# Sequential Mutation of a Helical Minibinder against the Nicotinate Dehydrogenase Small FeS Subunit

The target was the small FeS subunit of a bacterial nicotinate dehydrogenase.

Target sequence: MKKQVRLVVNGHLWEGEVDVGTTLLDLLRDDMGLTGAKKGCDGGECGACTVLLNGQPVNSCLVLAVSLDGDIVETIEGLDDEESRIIKESYVATGAVQCGFCSPGMIIATKGLLNQNPNPTVEEIETAFVGHLCRCTGYARTVEAVQRAVRLLNEPKQN

Starting binder sequence: NEEEEEEEEDEELMQILARKLQRMREEGYSPAYIRRVYRRIYNRVPNPALRRRIKRLVDEFLQ

Co-folded model of the target and the binder:
């Protein structure tokens, strides 16, 4: 059974008929060629399938595409602005990037946190990652990466 | 013709974005949050006129 789906993906309208069992992850990877979101290990434990849905991080492998109607989806391929670059650089600089499989999901989650809270406390950072159990990089390095990114984003460019 | 098709697609996108904007406000998203999400959308739109329309939509709605 197929239903019409309309999404705004990385700033572009996408429309198509989609089987009712198709996940958002499948749609992104198979129909749009957006393969930065990865099919996760055994149920999304590493957050590899994480994308932004209406600015919030979600496990795209757990979202049915037909449940969406005009929703806004952003994948790692669409995060090329300066904030996103600073986040990515901060993950590298702190050593939070050790496995390329999990890092896109963590970067997406960081972007989602900063959408909600541009100056998060350590507790708020830790809370944002409770549901993201990526053990490749160590939890402490991820907190450091976010803190570095926030410091850089808050620095005056003209200093 | 191609101009009419592009205008129809642009109008569909604008309707979708306007509806979603309304739903995000009803769900309790702050104006600042919505602006951040929509800014990433219109910065990726290649047509400058459409980009300006989306930005205007957001600015007028969130006043």
């Amino acid at each position: 059974m197929k239903k019409q789906v309309r999404l705004v993906v990385n700033g572009h309208l996408w429309e198509g008929e989609v089987d009712v069992g198709t996940t958002l992850l499948d749609l992104l990877r198979d129909d749009m060629g957006l393969t930065g979101a990865k099919k996760g290990c055994d149920g999304g434990e590493c957050g590899a399938c994480t994308v932004l849905l209406n600015g919030q991080p979600v496990n795209s492998c757990l979202v049915l595409a037909v449940s969406l109607d005009g929703d806004i989806v952003e994948t790692i391929e669409g995060l090329d602005d300066e904030e996103s670059r600073i986040i990515k650089e901060s993950y590298v600089a702190t050593g939070a990037v050790q496995c390329g499989f999990c890092s896109p999901g963590m970067i997406i989650a960081t972007k989602g946190l900063l959408n909600q809270n541009p100056n998060p406390t350590v507790e708020e950072i830790e809370t944002a990652f409770v549901g993201h159990l990526c053990r490749c990089t160590g939890y402490a390095r991820t907190v450091e990466a976010v803190q570095r990114a926030v410091r850089l984003l808050n620095e005056p460019k003209q200093n | 013709n191609e101009e009419e098709e592009e205008e129809e697609e642009d109008e569909e996108l604008m309707q979708i974005l306007a509806r979603k904007l309304q739903r995000m406000r009803e769900e309790g998203y702050s104006p600042a949050y919505i602006r951040r999400v929509y800014r990433r959308i219109y910065n990726r739109v290649p047509n400058p006129a459409l980009r300006r329309r989306i930005k205007r939509l957001v600015d007028e709605f969130l006043q």

All structures and binding effects described here were computed with a predictive model; none was measured.

## 1. I16G

Here is what I16G was predicted to do to this binder: it lowered affinity sharply, and the parent sequence was kept. I16, on the first helix, had rested against R6 and G70 of the target. The mutated design gave no reliable pose, so its contacts could not be read. Glycine has no side chain to fill that space and also tends to loosen a helix, which probably accounts for the loss.

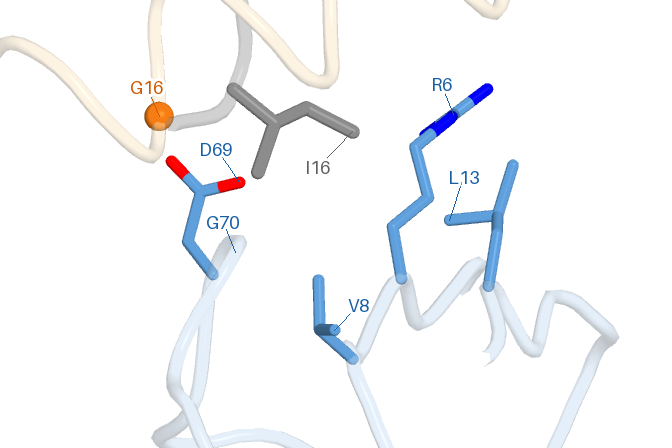
Close-up of I16G with target residues R6, V8, L13, D69 and G70; the old side chain is gray, the new one orange and the target's residues blue. Each close-up shows one of several predicted models, with close polar atoms joined by dashes; only those that persist from model to model count as bonds in the text.

## 2. L13K + Y33E

The L13K + Y33E change hurt predicted binding badly, and the parent sequence stood. Binder L13, on helix 1, had sat against the target's V8. Y33, on helix 2, had used its side chain to hydrogen-bond the backbone of N54, G55 and Q56, while its ring lay against G55, N115 and Q116. No dependable pose was obtained for the double mutant. Lysine probably placed a charge against nonpolar V8, and glutamate lacked the aromatic ring, but the two effects cannot be separated.

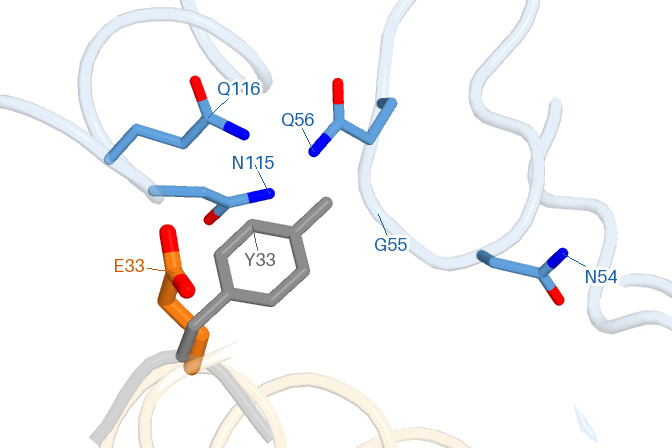
Close-up of Y33E with target residues N54, G55, Q56, N115 and Q116.

## 3. Y33T + Y38E

With Y33T + Y38E present, the binder's hold on the target was predicted to loosen greatly, so neither mutation was retained. Y33 had the same role as before, bonding to the 54–56 backbone and covering N115 and Q116. Y38, further along helix 2, had lain against I72 of the target. The model again failed to place the mutant with confidence. Both replacements removed an aromatic ring, and glutamate would also have set a charge beside nonpolar I72; either could have contributed.

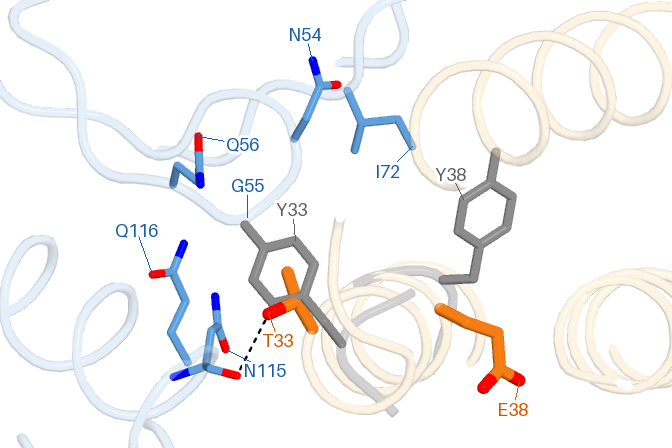
Close-up of Y33T and Y38E with target residues N54, G55, Q56, I72, N115 and Q116.

## 4. I16V + R40A

Against the parent sequence, the I16V + R40A variant won on predicted affinity by a large margin, and both mutations were carried forward. V16 kept the contact with G70 but lost the one with R6. On helix 2, R40 had formed a salt bridge with the target's E74 and a hydrogen bond with N115, yet it also lay near K111, another positive charge. A40 retained only a light touch on E74, while binder V37 gained contact with N54. Relief of the repulsion from K111 may have helped, but the pair was not separated, and the lost contacts alone would not have suggested a gain.

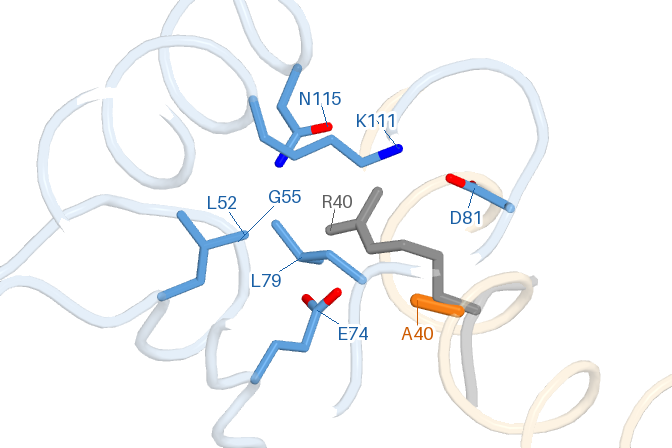
Close-up of R40A with target residues L52, G55, E74, L79, D81, K111 and N115.

## 5. A40I + I41R

The A40I + I41R variant showed much poorer predicted binding, and the parent sequence, now with V16 and A40, was unchanged. A40 had made only slight contact with E74, whereas its neighbour I41 had rested on the target's I72. The mutant yielded no trustworthy pose. Arginine probably suited the nonpolar surface of I72 poorly, although the bulkier isoleucine at position 40 may also have contributed.

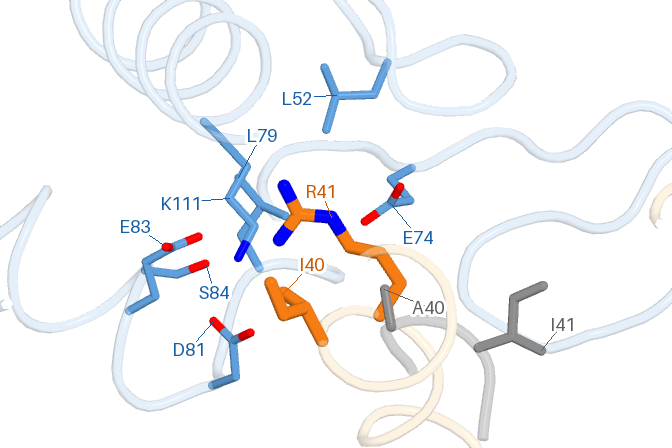
Close-up of I41R and A40I, laid onto the earlier design's pose, with target residues L52, E74, L79, D81, E83, S84 and K111.

## 6. R23F + Y38F

Here is what R23F + Y38F was predicted to do to this binder: it lowered affinity, and both mutations were dropped. R23, on helix 1, had used its side chain to hydrogen-bond the backbone of the target's D69; F23 found no lasting partner. F38 stayed against I72, as Y38 had. The contacts therefore point towards position 23, where phenylalanine could offer neither the charge nor the hydrogen bonds of arginine, though the mutations were only tested together.

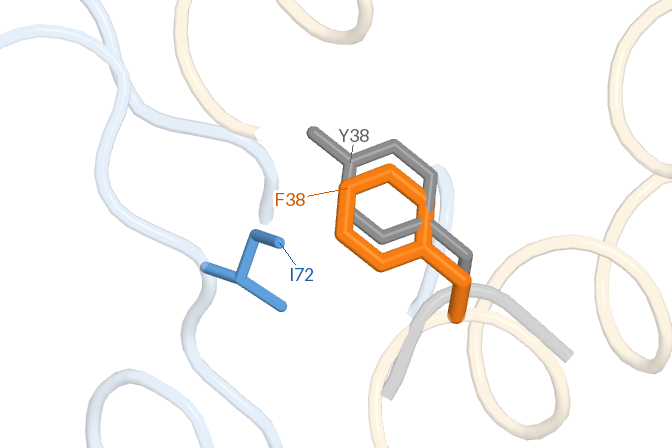
Close-up of Y38F with target residue I72.

## 7. K20G + Y38M

The K20G + Y38M change hurt predicted binding severely, and the parent sequence remained in place. K20, on helix 1, had formed a salt bridge with D71 and covered part of I72. G20 merely grazed G70. M38 kept the contact with I72. Nearby binder residues partly compensated: R19 met D69, R23 formed a salt bridge with D71, and M24 reached N54. These gains evidently did not suffice, and the loss of lysine's long, charged side chain is the likelier cause.

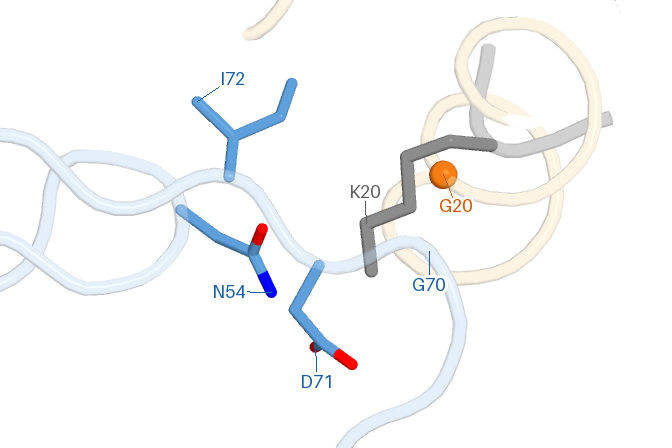
Close-up of K20G with target residues N54, G70, D71 and I72.

## 8. R19K

With R19K present, the binder's hold on the target was predicted to stay about the same, and the mutation was not adopted. R19, on helix 1, had formed a salt bridge with the target's D69 while lying close to the like-charged R6. K19 kept the bridge to D69. Both side chains are long and positive, which probably explains why the exchange mattered so little.

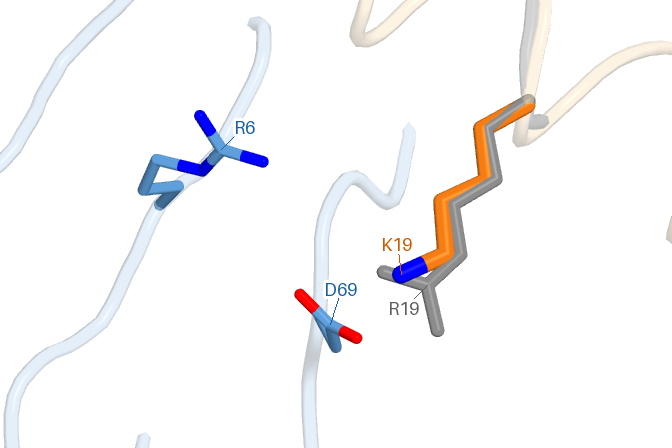
Close-up of R19K with target residues R6 and D69.

## 9. V16F + K20S

Against the parent sequence, the V16F + K20S variant lost heavily on predicted affinity and was set aside. V16 had fitted against G70, and K20 had paired with D71 while covering I72. No clear pose emerged for the mutant. Phenylalanine may have been too large for the space beside G70, and serine is too short and uncharged to replace the salt bridge; the design does not show which mattered more.

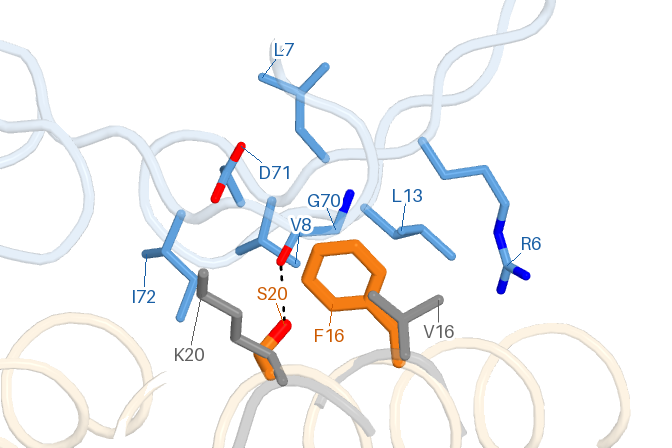
Close-up of V16F and K20S with target residues R6, L7, V8, L13, G70, D71 and I72.

## 10. A32Y

The A32Y variant showed better predicted binding, and the mutation entered the parent sequence. A32, at the start of helix 2, had made no steady contact with the target. The side chain of Y32 hydrogen-bonded the backbone of L114 and its ring lay on P118. Binder Y33 also gained contact with N54, and R36 with L114. Because this was a single mutation, the gain belongs to it, probably through the added aromatic surface and hydrogen bond.

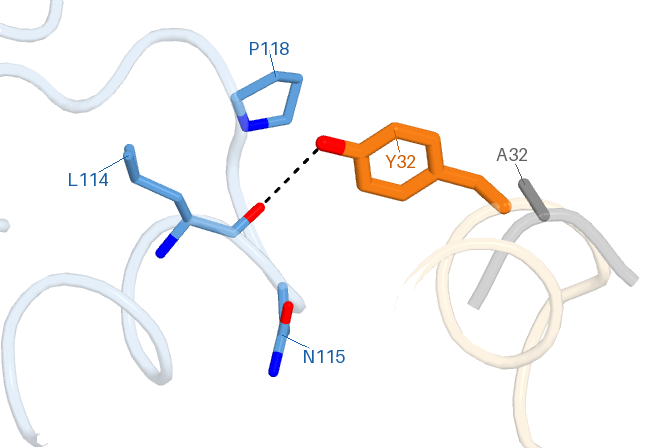
Close-up of A32Y with target residues L114, N115 and P118.

## 11. R44N

Here is what R44N was predicted to do to this binder: it left affinity about unchanged, and the parent sequence kept R44. That residue, late in helix 2, had touched N10, G78 and D80 of the target and formed a salt bridge with D80. N44 lost the bridge but stayed against N10 and G78, and its side chain hydrogen-bonded the backbone of G78. This new polar contact may have offset the lost charge pair.

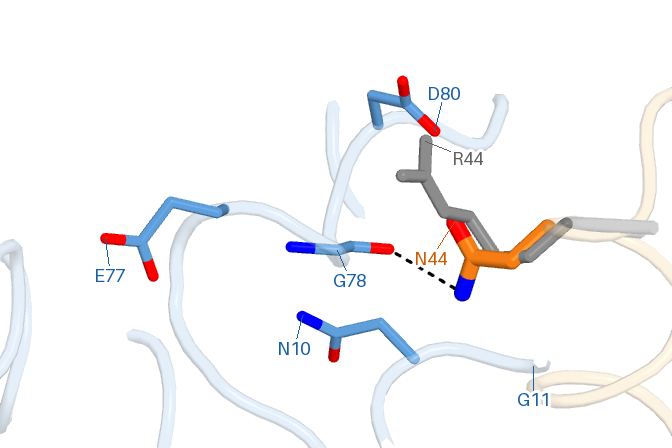
Close-up of R44N with target residues N10, G11, E77, G78 and D80.

## 12. E12N + Y33I

The E12N + Y33I change was about neutral for predicted binding, and neither mutation was carried forward. E12, on helix 1, had bridged to the target's R6 and touched its L13, though near the like-charged E15; N12 only brushed L13. I33 lost every hydrogen bond of Y33 and kept faint contact with N54, N115 and Q116. Binder R36 also lost its contacts with L114, and V37 its contact with N54. In return, K20 reached D71, Y29 reached N54 and I41 reached V8. The contacts do not clearly explain why such losses cost so little.

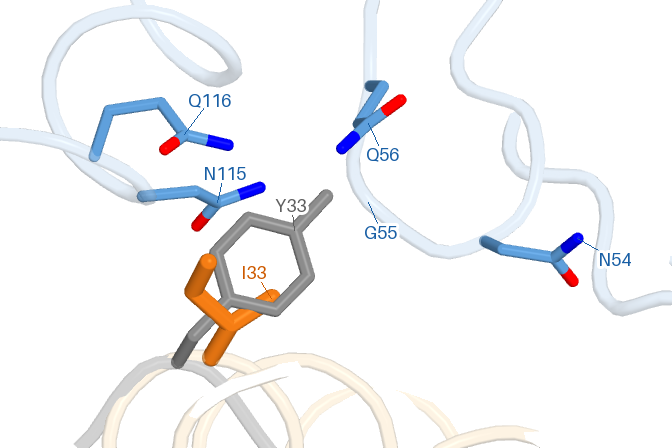
Close-up of Y33I with target residues N54, G55, Q56, N115 and Q116.

## 13. E12D + L13A

With E12D + L13A present, the binder's hold on the target was predicted to loosen greatly, and the parent sequence was retained. D12 lost the salt bridge to R6 but remained near E15. Binder L13 had covered V8 and L13 of the target, whereas A13 scarcely reached the target's L13. A new hydrogen bond from the R44 side chain to the backbone of N10 did not compensate. Both new side chains were shorter, so lost reach is a reasonable explanation, with the shares unknown.

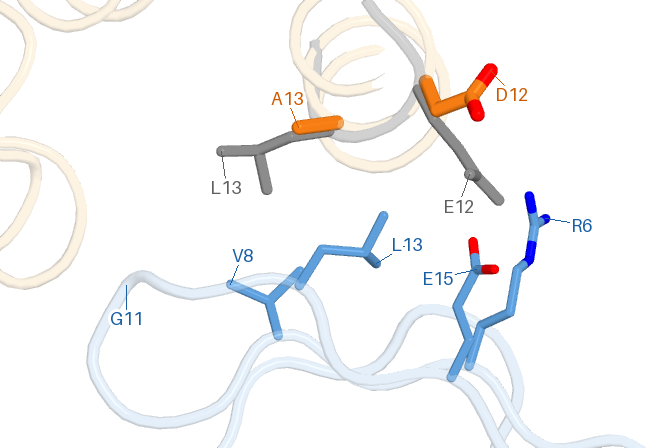
Close-up of E12D and L13A with target residues R6, V8, G11, L13 and E15.

## 14. L13M + R44N

Against the parent sequence, the L13M + R44N variant roughly tied on predicted affinity and was not adopted. M13 exchanged the contact with V8 for one with G11 and stayed on the target's L13. N44 behaved as it had alone, and binder V45 gained contact with G11. Methionine is nonpolar and similar in size to leucine, which probably made it an acceptable substitute.

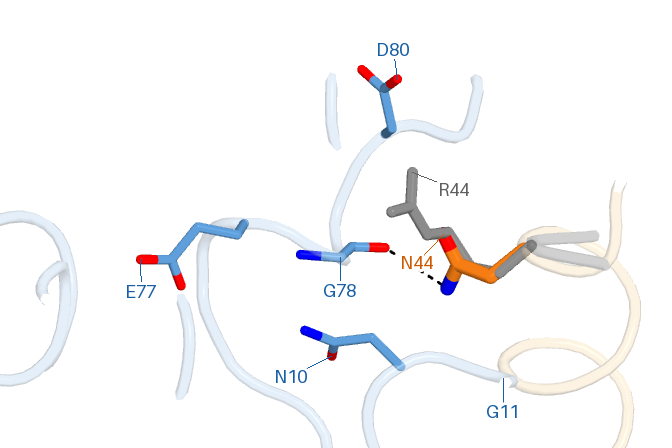
Close-up of R44N, here combined with L13M, with target residues N10, G11, E77, G78 and D80.

## 15. Y33H + I41V

The Y33H + I41V variant showed better predicted binding, and both mutations joined the parent sequence. The side chain of H33 hydrogen-bonded the backbone of N54 and N115 and lay against G55, making fewer contacts than Y33 had. V41 kept I72 and added V8. Binder K20 gained contact with D71 and Y29 with Q56, while R44 lost G78. Histidine is still aromatic and polar, which may be why it served here, but the gain cannot be assigned to either mutation.

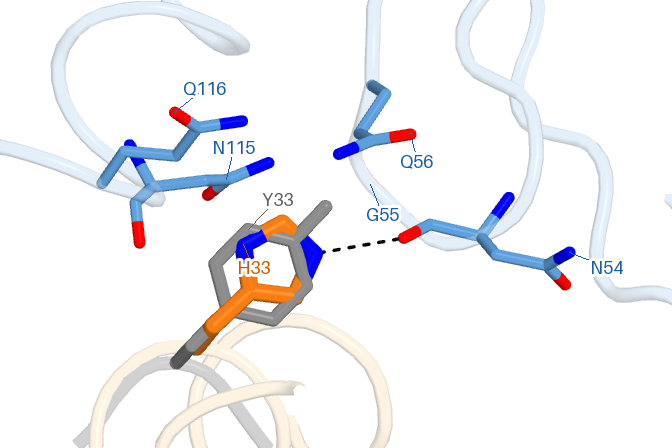
Close-up of Y33H with target residues N54, G55, Q56, N115 and Q116.

## 16. Y32S

Here is what Y32S was predicted to do to this binder: it lowered affinity, and Y32 was kept. The tyrosine side chain had hydrogen-bonded the backbone of L114 and covered N115, Q116 and P118. S32 made no steady contact. H33 gained a hydrogen bond and packing with Q116, but this did not make up the difference. Serine was probably too small to replace the ring.

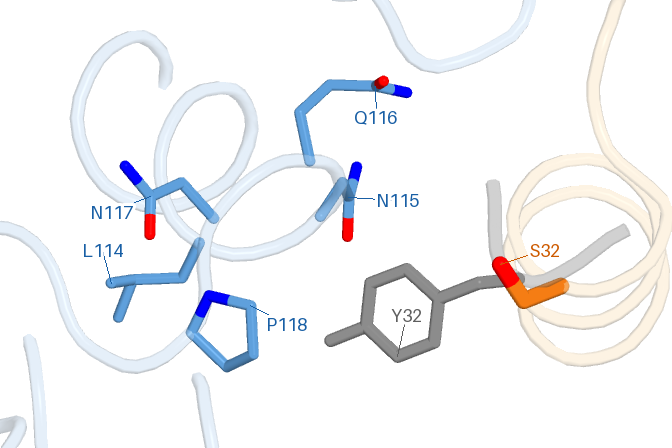
Close-up of Y32S with target residues L114, N115, Q116, N117 and P118.

## 17. E12P + R44Q

The E12P + R44Q change hurt predicted binding, and the parent sequence was left as it was. P12 gave up the salt bridge to R6 and only skimmed R6 and L13 of the target. Q44 lost the charge pair with D80 but hydrogen-bonded to it, and its side chain also bonded the backbone of G78. Proline fits poorly within a helix, so E12P is the likelier culprit, though this was not isolated.

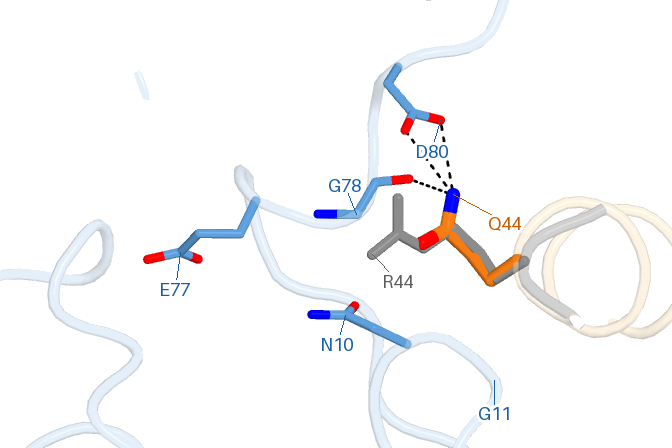
Close-up of R44Q with target residues N10, G11, E77, G78 and D80.

## The best design and what the target favored

The best design overall was that of section 15, which differed from the start by I16V, A32Y, Y33H, R40A and I41V. It was predicted to bind far better than the starting sequence.

Final binder sequence: NEEEEEEEEDEELMQVLARKLQRMREEGYSPYHIRRVYRAVYNRVPNPALRRRIKRLVDEFLQ

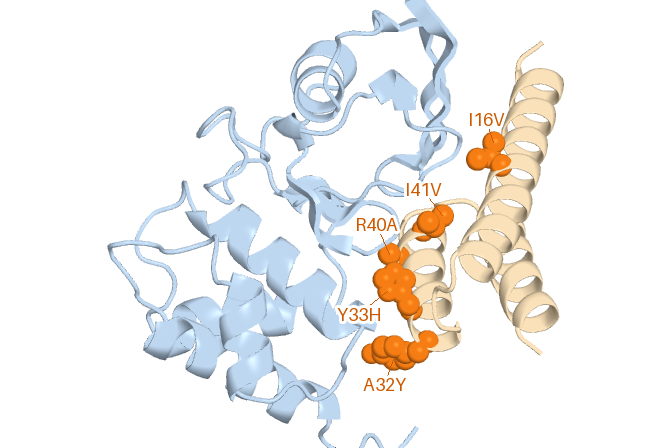
The whole final complex, with the target pale blue, the binder pale orange and the side chains that differ from the start shown as orange spheres.

The predictions favored a two-helix binder that matched each part of the surface in kind. The clearest lesson came from position 32, where single mutations in both directions favored tyrosine over alanine and serine beside L114 and P118.

Against the nonpolar residues V8, L13 and I72, the predictions favored leucine or methionine at position 13 and valine or isoleucine at 41. Lysine or alanine at 13, and arginine at 41, appeared only in pairs that lost heavily. Position 16 favored a mid-sized nonpolar side chain: glycine failed alone, and phenylalanine failed in a pair.

Near D69 and D71, long positive side chains were favored. Arginine and lysine were interchangeable at 19, while replacing K20 or R23 always accompanied a loss. Position 40, close to K111, seemed to favor a small, uncharged residue, though alanine arrived together with I16V.

Position 33 favored histidine, with doubt because it came with I41V; threonine and glutamate occurred only in losing pairs, yet isoleucine was tolerated alongside E12N. Position 44 accepted arginine or asparagine near D80. At 12, glutamate served well, and proline is best avoided within the helix.